# Shaping a minibinder for an aspartate/glutamate racemase family protein

The target is an aspartate/glutamate racemase family protein from Lactobacillales: MVIEAAKKLEKKGVRAIVGACGYFNHIQEQVRDAVAVPVYLSSVLQIPLIKMGLKPDQKIAVLVADGEGASADFFAKTNASISDCIVKEIGSLDSFAPIRYNKPFLDNGRLKSDLVAVVQDLQANHPEIGAILLECSDLPPYAAALHRETGLPVFDFTTLINWGHSAVVRREFYGYM

The starting minibinder is: MPYYVWDADGNLFRLTKDELLAPNDYFYVEQDEDGDFDVFALDGRFLAAISKDGLFVARASNN

The two are predicted to dock like this:
Amino acid sequence: MVIEAAKKLEKKGVRAIVGACGYFNHIQEQVRDAVAVPVYLSSVLQIPLIKMGLKPDQKIAVLVADGEGASADFFAKTNASISDCIVKEIGSLDSFAPIRYNKPFLDNGRLKSDLVAVVQDLQANHPEIGAILLECSDLPPYAAALHRETGLPVFDFTTLINWGHSAVVRREFYGYM
Amino acid sequence: MPYYVWDADGNLFRLTKDELLAPNDYFYVEQDEDGDFDVFALDGRFLAAISKDGLFVARASNN
Repeated sequence: MVIEAAKKLEKKGVRAIVGACGYFNHIQEQVRDAVAVPVYLSSVLQIPLIKMGLKPDQKIAVLVADGEGASADFFAKTNASISDCIVKEIGSLDSFAPIRYNKPFLDNGRLKSDLVAVVQDLQANHPEIGAILLECSDLPPYAAALHRETGLPVFDFTTLINWGHSAVVRREFYGYM
Repeated sequence: MPYYVWDADGNLFRLTKDELLAPNDYFYVEQDEDGDFDVFALDGRFLAAISKDGLFVARASNN
């Protein structure tokens, strides 16, 4: 059970918990209330902050593995509106099939090329896109290529982890007395 | 499912389960009785815990 897993991790003396599954957005509040440390269960929790940095007429391109799960209700649970997003399902790409069906071979070059093409097409048809969010934790390997080829900021599970990590792994500044 | 791990210097790794458990120069990992992973710096400091399915990554303070 997800709550039991979070409580067990908390007992180990951790200071923050981050989840790697977009589907966990549905239980964010329940897990948050069950533990004493901050909890951030899905990359989509970043949407309100990303939106704050964009112009009011800009939108976030959200790449998802499963389009059925990316409903208005799903986004509302993050205090986000689906109207602020352009949702693109990529789980049906043939190049993504090894991830979706847990096959032994993944052609990373092909998937990278397909994702770049998908986002460049979105960018061309939706000039209001100001950022990309990768909902699926299998997509971060492609984030650098997506940023390079579109010029858009790319947010994903790693930006969420790094953000949460930085709050509990503070470094002293040199030169301050 | 990929496993996300920080080392003591803040480098983030994305690993398979076999890579997570393999010896390396950045961290070491112990499995507990439930199959979850405790991640330690090479000097023994507790860095993080990861659920057995990789779906939760929990970070310890650097204090």

All structures and binding effects here are computed predictions, not measurements.

## The first strand

The first design puts histidine in place of the binder's Trp6, which lies against the target's Ile161 and His165 and hydrogen-bonds to Asn162. Think of it as a large predicted upgrade to binding, and it carries forward. Histidine keeps those contacts and also packs against Asn162, while binder Leu12 reaches target Ile161. The smaller ring may fit this helix more snugly.

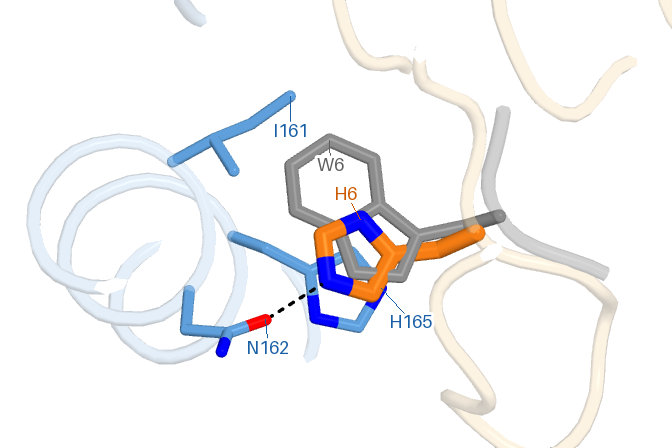
Histidine (orange) in place of Trp6 (gray), with target Ile161, Asn162 and His165 in blue. Only one of the repeated predictions is pictured each time, with dashes for its possible hydrogen bonds; the discussion ignores those that don't recur across predictions.

Next comes glutamate in place of that new His6, facing the same helix. Owing to this change, the modelled complex weakens sharply. No reliable binding arrangement emerges, so any explanation is tentative, but a negative charge may sit poorly beside target Ile161.

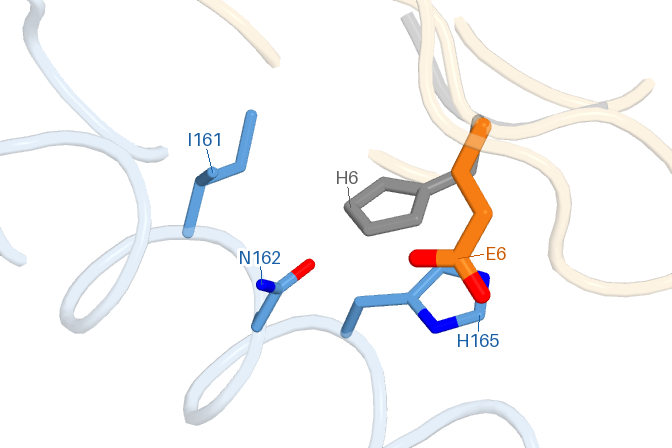
Glutamate in place of His6, overlaid on the earlier pose beside target Ile161, Asn162 and His165.

## The pairing strand and its surroundings

Tyrosine in place of Asp36, which salt-bridges to target Lys8, comes with valine in place of Ser51, a loop residue grazing target Leu9. The predicted effect on binding: unfavorable. Tyrosine lies along the target's Ala5, Lys8, Leu9 and Lys12, and valine meets Leu9. The added packing may not repay the lost salt bridge, though neither change is tested alone.

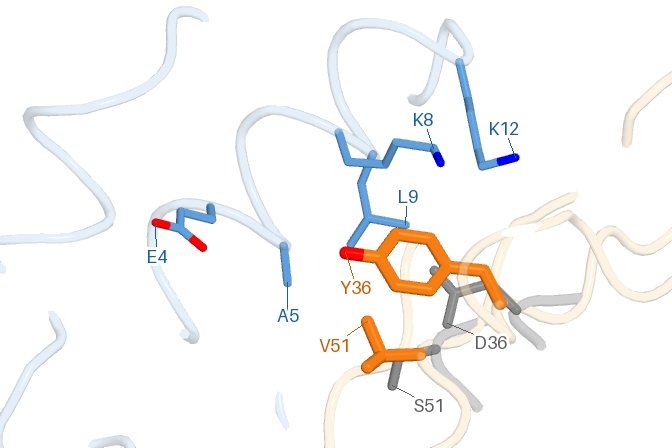
Tyrosine in place of Asp36 and valine in place of Ser51, near target Lys8, Leu9 and Lys12.

Another design combines arginine in place of Leu55 with methionine in place of Val57. The originals pair backbones with target Ala20 and Val18 and touch Phe24 and Ile161, respectively. Think of the combination as a large predicted downgrade. Those contacts survive and methionine adds target Phe157, so the contacts don't explain the loss.

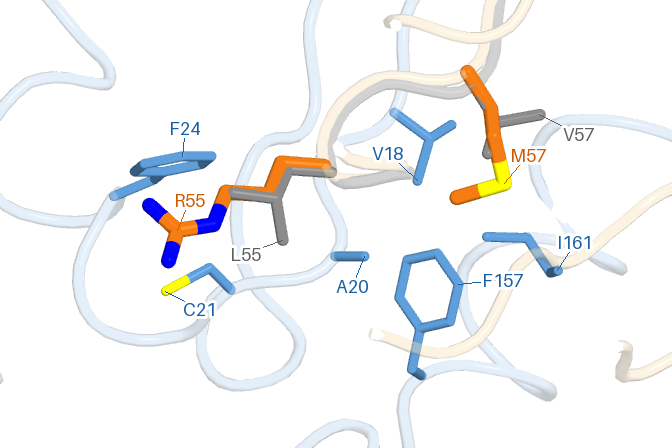
Arginine in place of Leu55 and methionine in place of Val57, near target Phe24, Phe157 and Ile161.

In the binder's tail, methionine goes in place of Asn62, which touches target Val169 and hydrogen-bonds to the backbone of Arg170. Owing to this swap, the complex is expected to weaken. Methionine finds no lasting contact, although binder Ala8 gains a backbone hydrogen bond to target Arg171. An exposed greasy side chain may be the cost.

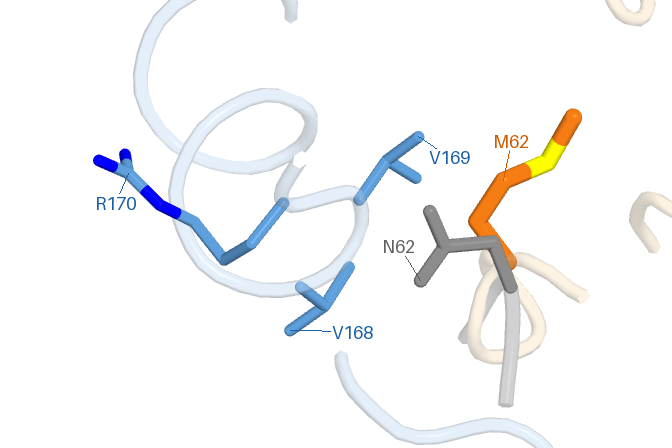
Methionine in place of Asn62, near target Val169 and Arg170.

On the strand that pairs with the target, arginine goes in place of Ala58, which nestles against target Leu9 and Val14. The computed verdict: strongly unfavorable. Arginine keeps only Leu9, and binder Asn62 loses its hold. This hydrophobic spot probably cannot accommodate a long, charged side chain.

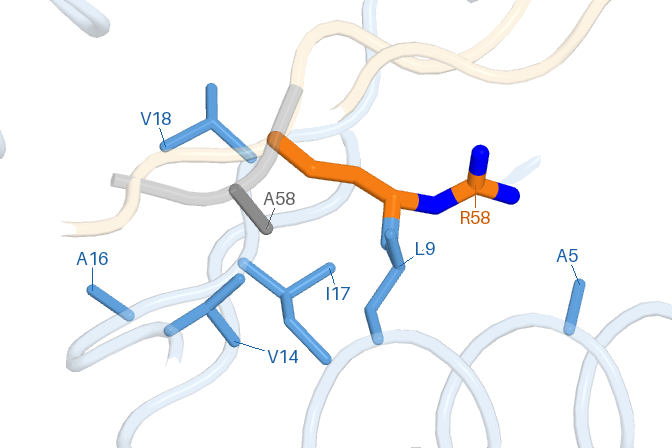
Arginine in place of Ala58, near target Leu9 and Val14.

## Across the binder's sheet

At the binder's N-terminus, isoleucine goes in place of Met1, which only brushes target Ala20 and Ser137. Think of this as neutral for predicted binding, and it is not kept. Isoleucine makes no stable contact, suggesting the position contributes little.

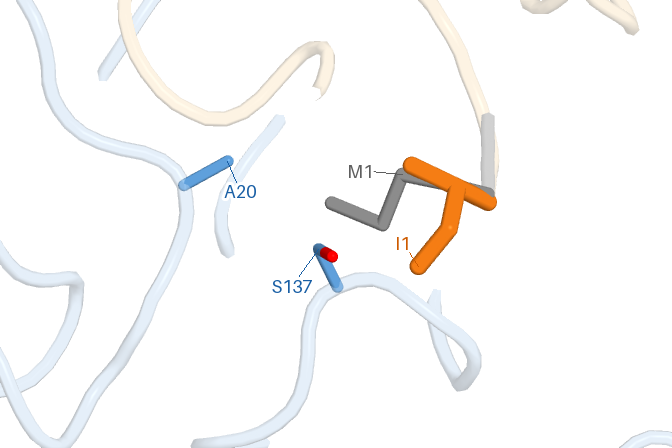
Isoleucine in place of Met1, near target Ala20 and Ser137.

Tyrosine in place of Ala49 alters a strand position resting against target Lys12. Owing to this change, the modelled complex weakens greatly. The ring contacts target Lys8 and Leu9 instead, perhaps because it cannot fit where alanine sits.

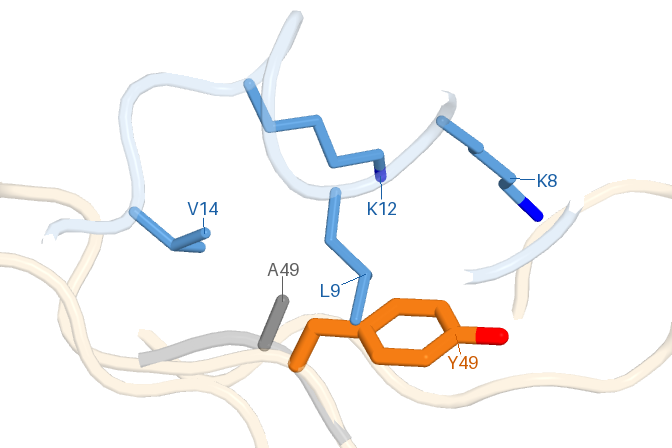
Tyrosine in place of Ala49, near target Lys8, Leu9 and Lys12.

Valine in place of His6 revisits the contact with target Ile161, Asn162 and His165. The prediction against the best design so far: strongly unfavorable. Valine reaches only His165, and binder Leu12 loses target Ile161. This version of the binder seems to depend on histidine's reach and hydrogen bond.

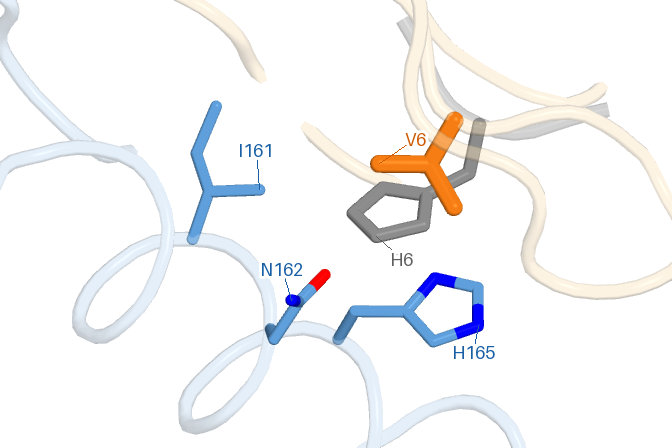
Valine in place of His6, near target Ile161, Asn162 and His165.

On the second strand, methionine goes in place of Leu12, which touches target Thr158 and Ile161. Think of it as a downgrade to expected binding. Methionine retains both and adds target Asn162, so contacts offer no clear explanation, though its flexible chain may cost more to hold still.

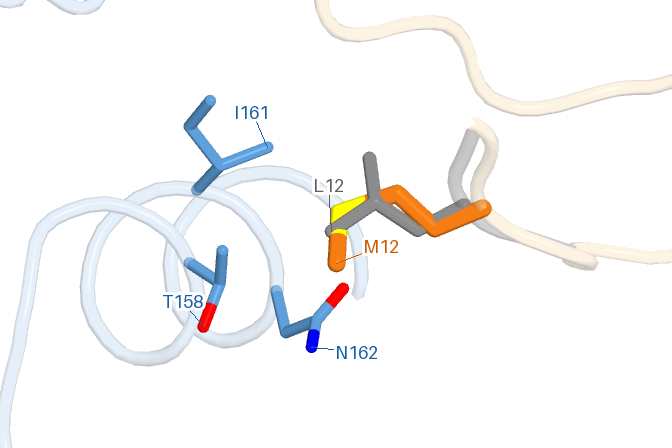
Methionine in place of Leu12, near target Thr158, Ile161 and Asn162.

Glutamine in place of Phe46 changes a loop residue covering target Lys12 and Val14. With this swap, the predicted complex weakens. Glutamine merely skims Lys12, and amid other shifts binder Leu55 loses its backbone hydrogen bond to target Ala20. A polar amide is probably a poor substitute for the ring's broad nonpolar face.

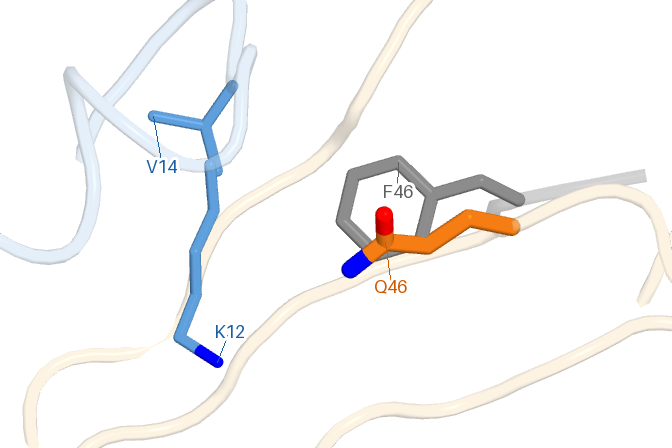
Glutamine in place of Phe46, near target Lys12 and Val14.

## The target loop around Ser137

Isoleucine goes in place of the second strand's Arg14, which forms a salt bridge with target Asp138 and leans on Pro141. The modelled effect: unfavorable. Isoleucine hardly reaches even target Thr158, and the lost charge pairing is the likely cause.

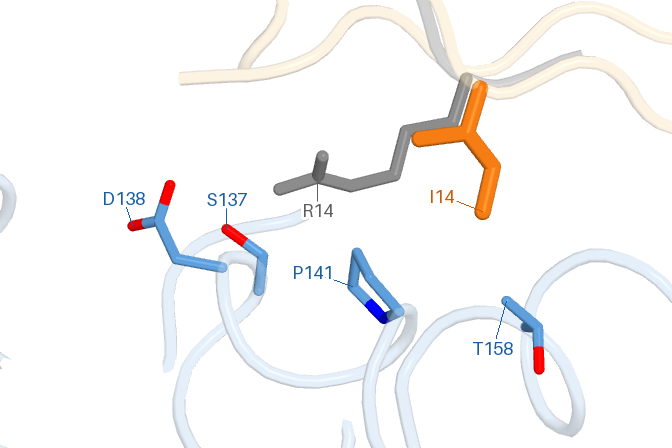
Isoleucine in place of Arg14, near target Asp138, Pro141 and Thr158.

On the first strand, leucine goes in place of Tyr4, which hydrogen-bonds to the target's Ser137 backbone and touches Phe157 and Thr158. Think of this as a major predicted downgrade. Leucine contacts only target Ile161, suggesting that tyrosine's ring and hydroxyl are needed to span helix and loop.

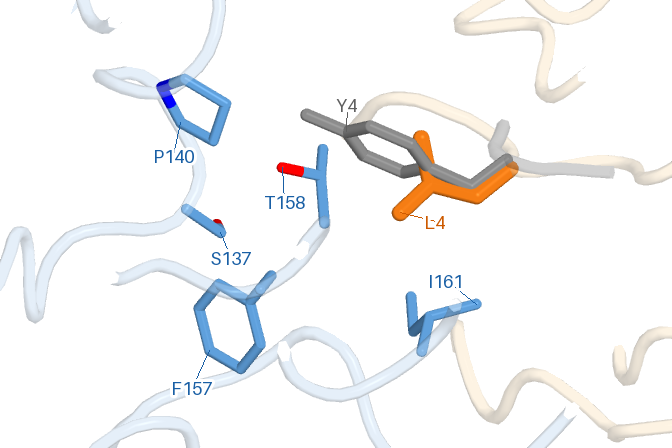
Leucine in place of Tyr4, near target Ser137, Phe157, Thr158 and Ile161.

## The target's strand and flanking helices

Isoleucine goes in place of Val57, which pairs backbones with target Val18 and touches Ile161. With this change, the modelled complex holds about as before, so valine stays. Isoleucine keeps both contacts and adds target Phe157, apparently fitting its extra carbon without benefit.

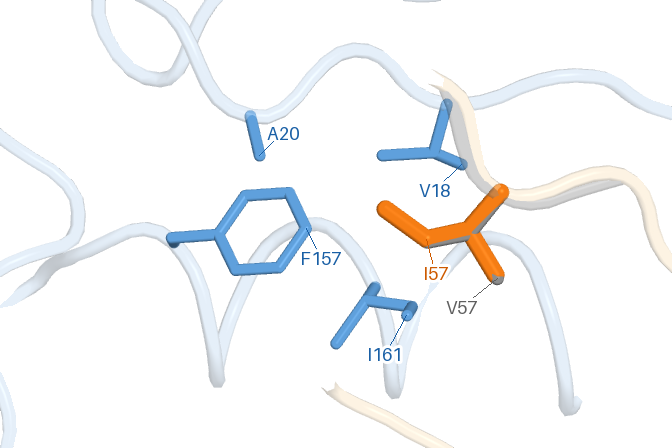
Isoleucine in place of Val57, near target Val18, Phe157 and Ile161.

Aspartate in place of Asn62 returns to the tail's contacts with target Val169 and Arg170. The predicted effect: essentially none, and asparagine stays. Aspartate makes no persistent contact, so those interactions look dispensable. Unlike methionine, it may be comfortable facing water.

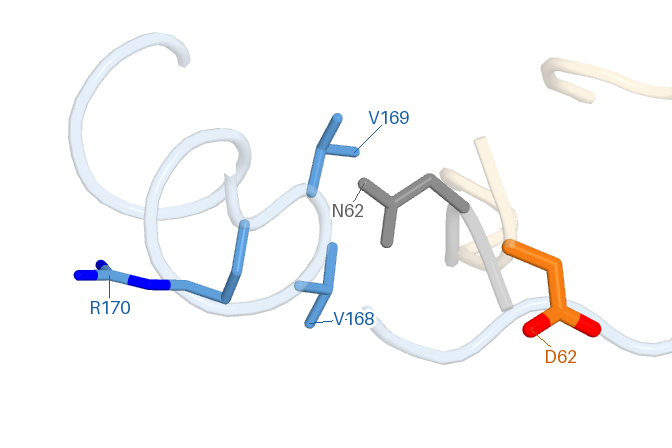
Aspartate in place of Asn62, near target Val169 and Arg170.

On the pairing strand, leucine goes in place of Phe56, which sits among the target's Val2, Ala5, Leu9, Ile17, Phe24 and Leu41. Think of it as a predicted upgrade, joining His6 in the best design so far. Leucine trades target Leu41 for Ala6, and binder Ser61 gains a hydrogen bond to the target's Val168 backbone. A smaller hydrophobe may settle more easily into this pocket.

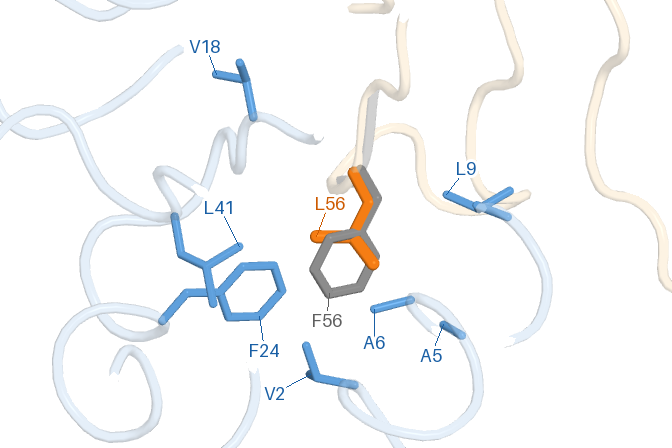
Leucine in place of Phe56, near target Ala6, Leu9, Phe24 and Leu41.

Serine in place of Leu55 comes with phenylalanine in place of Arg59. The leucine touches target Ala20, Cys21 and Phe24; the arginine pairs backbones with target Arg15 and Ala16 and lies against His165, Val168 and Val169. Owing to the pair, the computed complex strengthens, and both carry forward.

The backbone bonds persist, and serine still touches target Phe24. Phenylalanine nestles among the target's Ala16, Val18, Ile161, Gly164, His165 and Val168, while binder Asp32 and Asp36 lose salt bridges to target Lys8. Filling this largely nonpolar groove plausibly helps, but neither change can be credited alone.

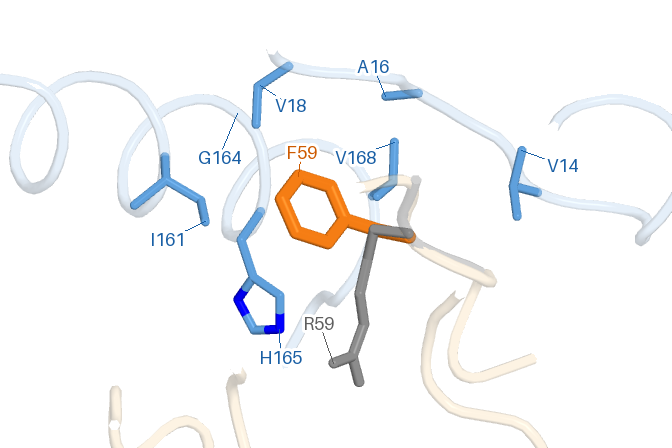
Phenylalanine in place of Arg59, near target Ala16, Val18, Ile161, His165 and Val168.

On this updated binder, valine again goes in place of His6, which touches target Ile161 and His165 and hydrogen-bonds to Asn162. The predicted effect: about neutral, and histidine stays. Valine again reaches only His165, while binder Tyr4 gains target Ile161 and binder Val57 and Phe59 lose some packing. The contacts don't explain this new tolerance, though the intervening changes may make position 6 less critical.

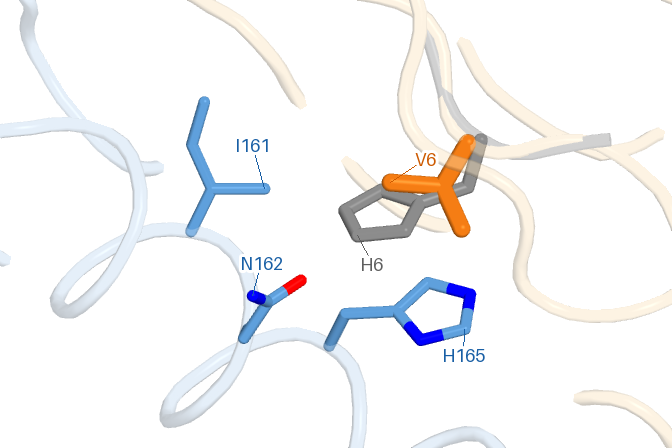
Valine in place of His6, beside target Ile161, Asn162 and His165.

## What the target wants at its interface

The best design overall carries His6, Ser55, Leu56 and Phe59, with a confidently modelled interface and far better predicted binding than the start: MPYYVHDADGNLFRLTKDELLAPNDYFYVEQDEDGDFDVFALDGRFLAAISKDGSLVAFASNN

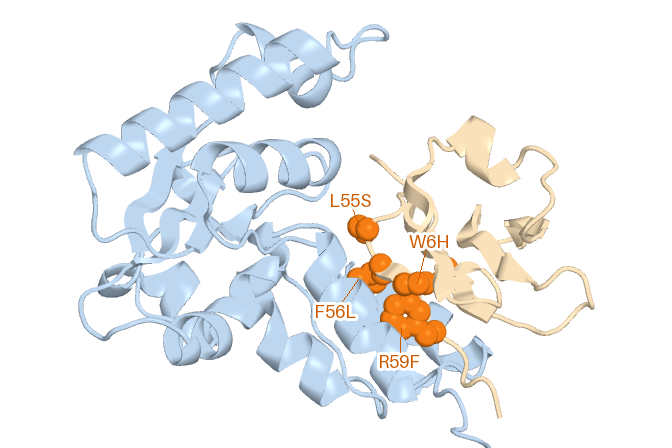
The final complex, with the target pale blue, the binder pale orange and side chains that differ from the start as orange spheres.

The predictions favor a binder whose residues 55 to 59 pair with the target's backbone and cover the nonpolar surfaces alongside. That means leucine over phenylalanine at 56, valine or isoleucine at 57, a small alanine at 58, and phenylalanine at 59 together with serine at 55.

Around that core, they favor the binder's Tyr4 for its ring and hydrogen bond, Leu12 and Phe46 for packing, Arg14 opposite target Asp138, and acidic residues near target Lys8 and Lys12. Histidine is the most dependable choice at binder position 6, where glutamate fares badly and valine's effect depends on the rest of the design.

They disfavor bulky replacements for the binder's Ala49 and Ala58, arginine at 55 combined with methionine at 57, tyrosine at 36 combined with valine at 51, and a greasy side chain at 62, where a small polar one suffices.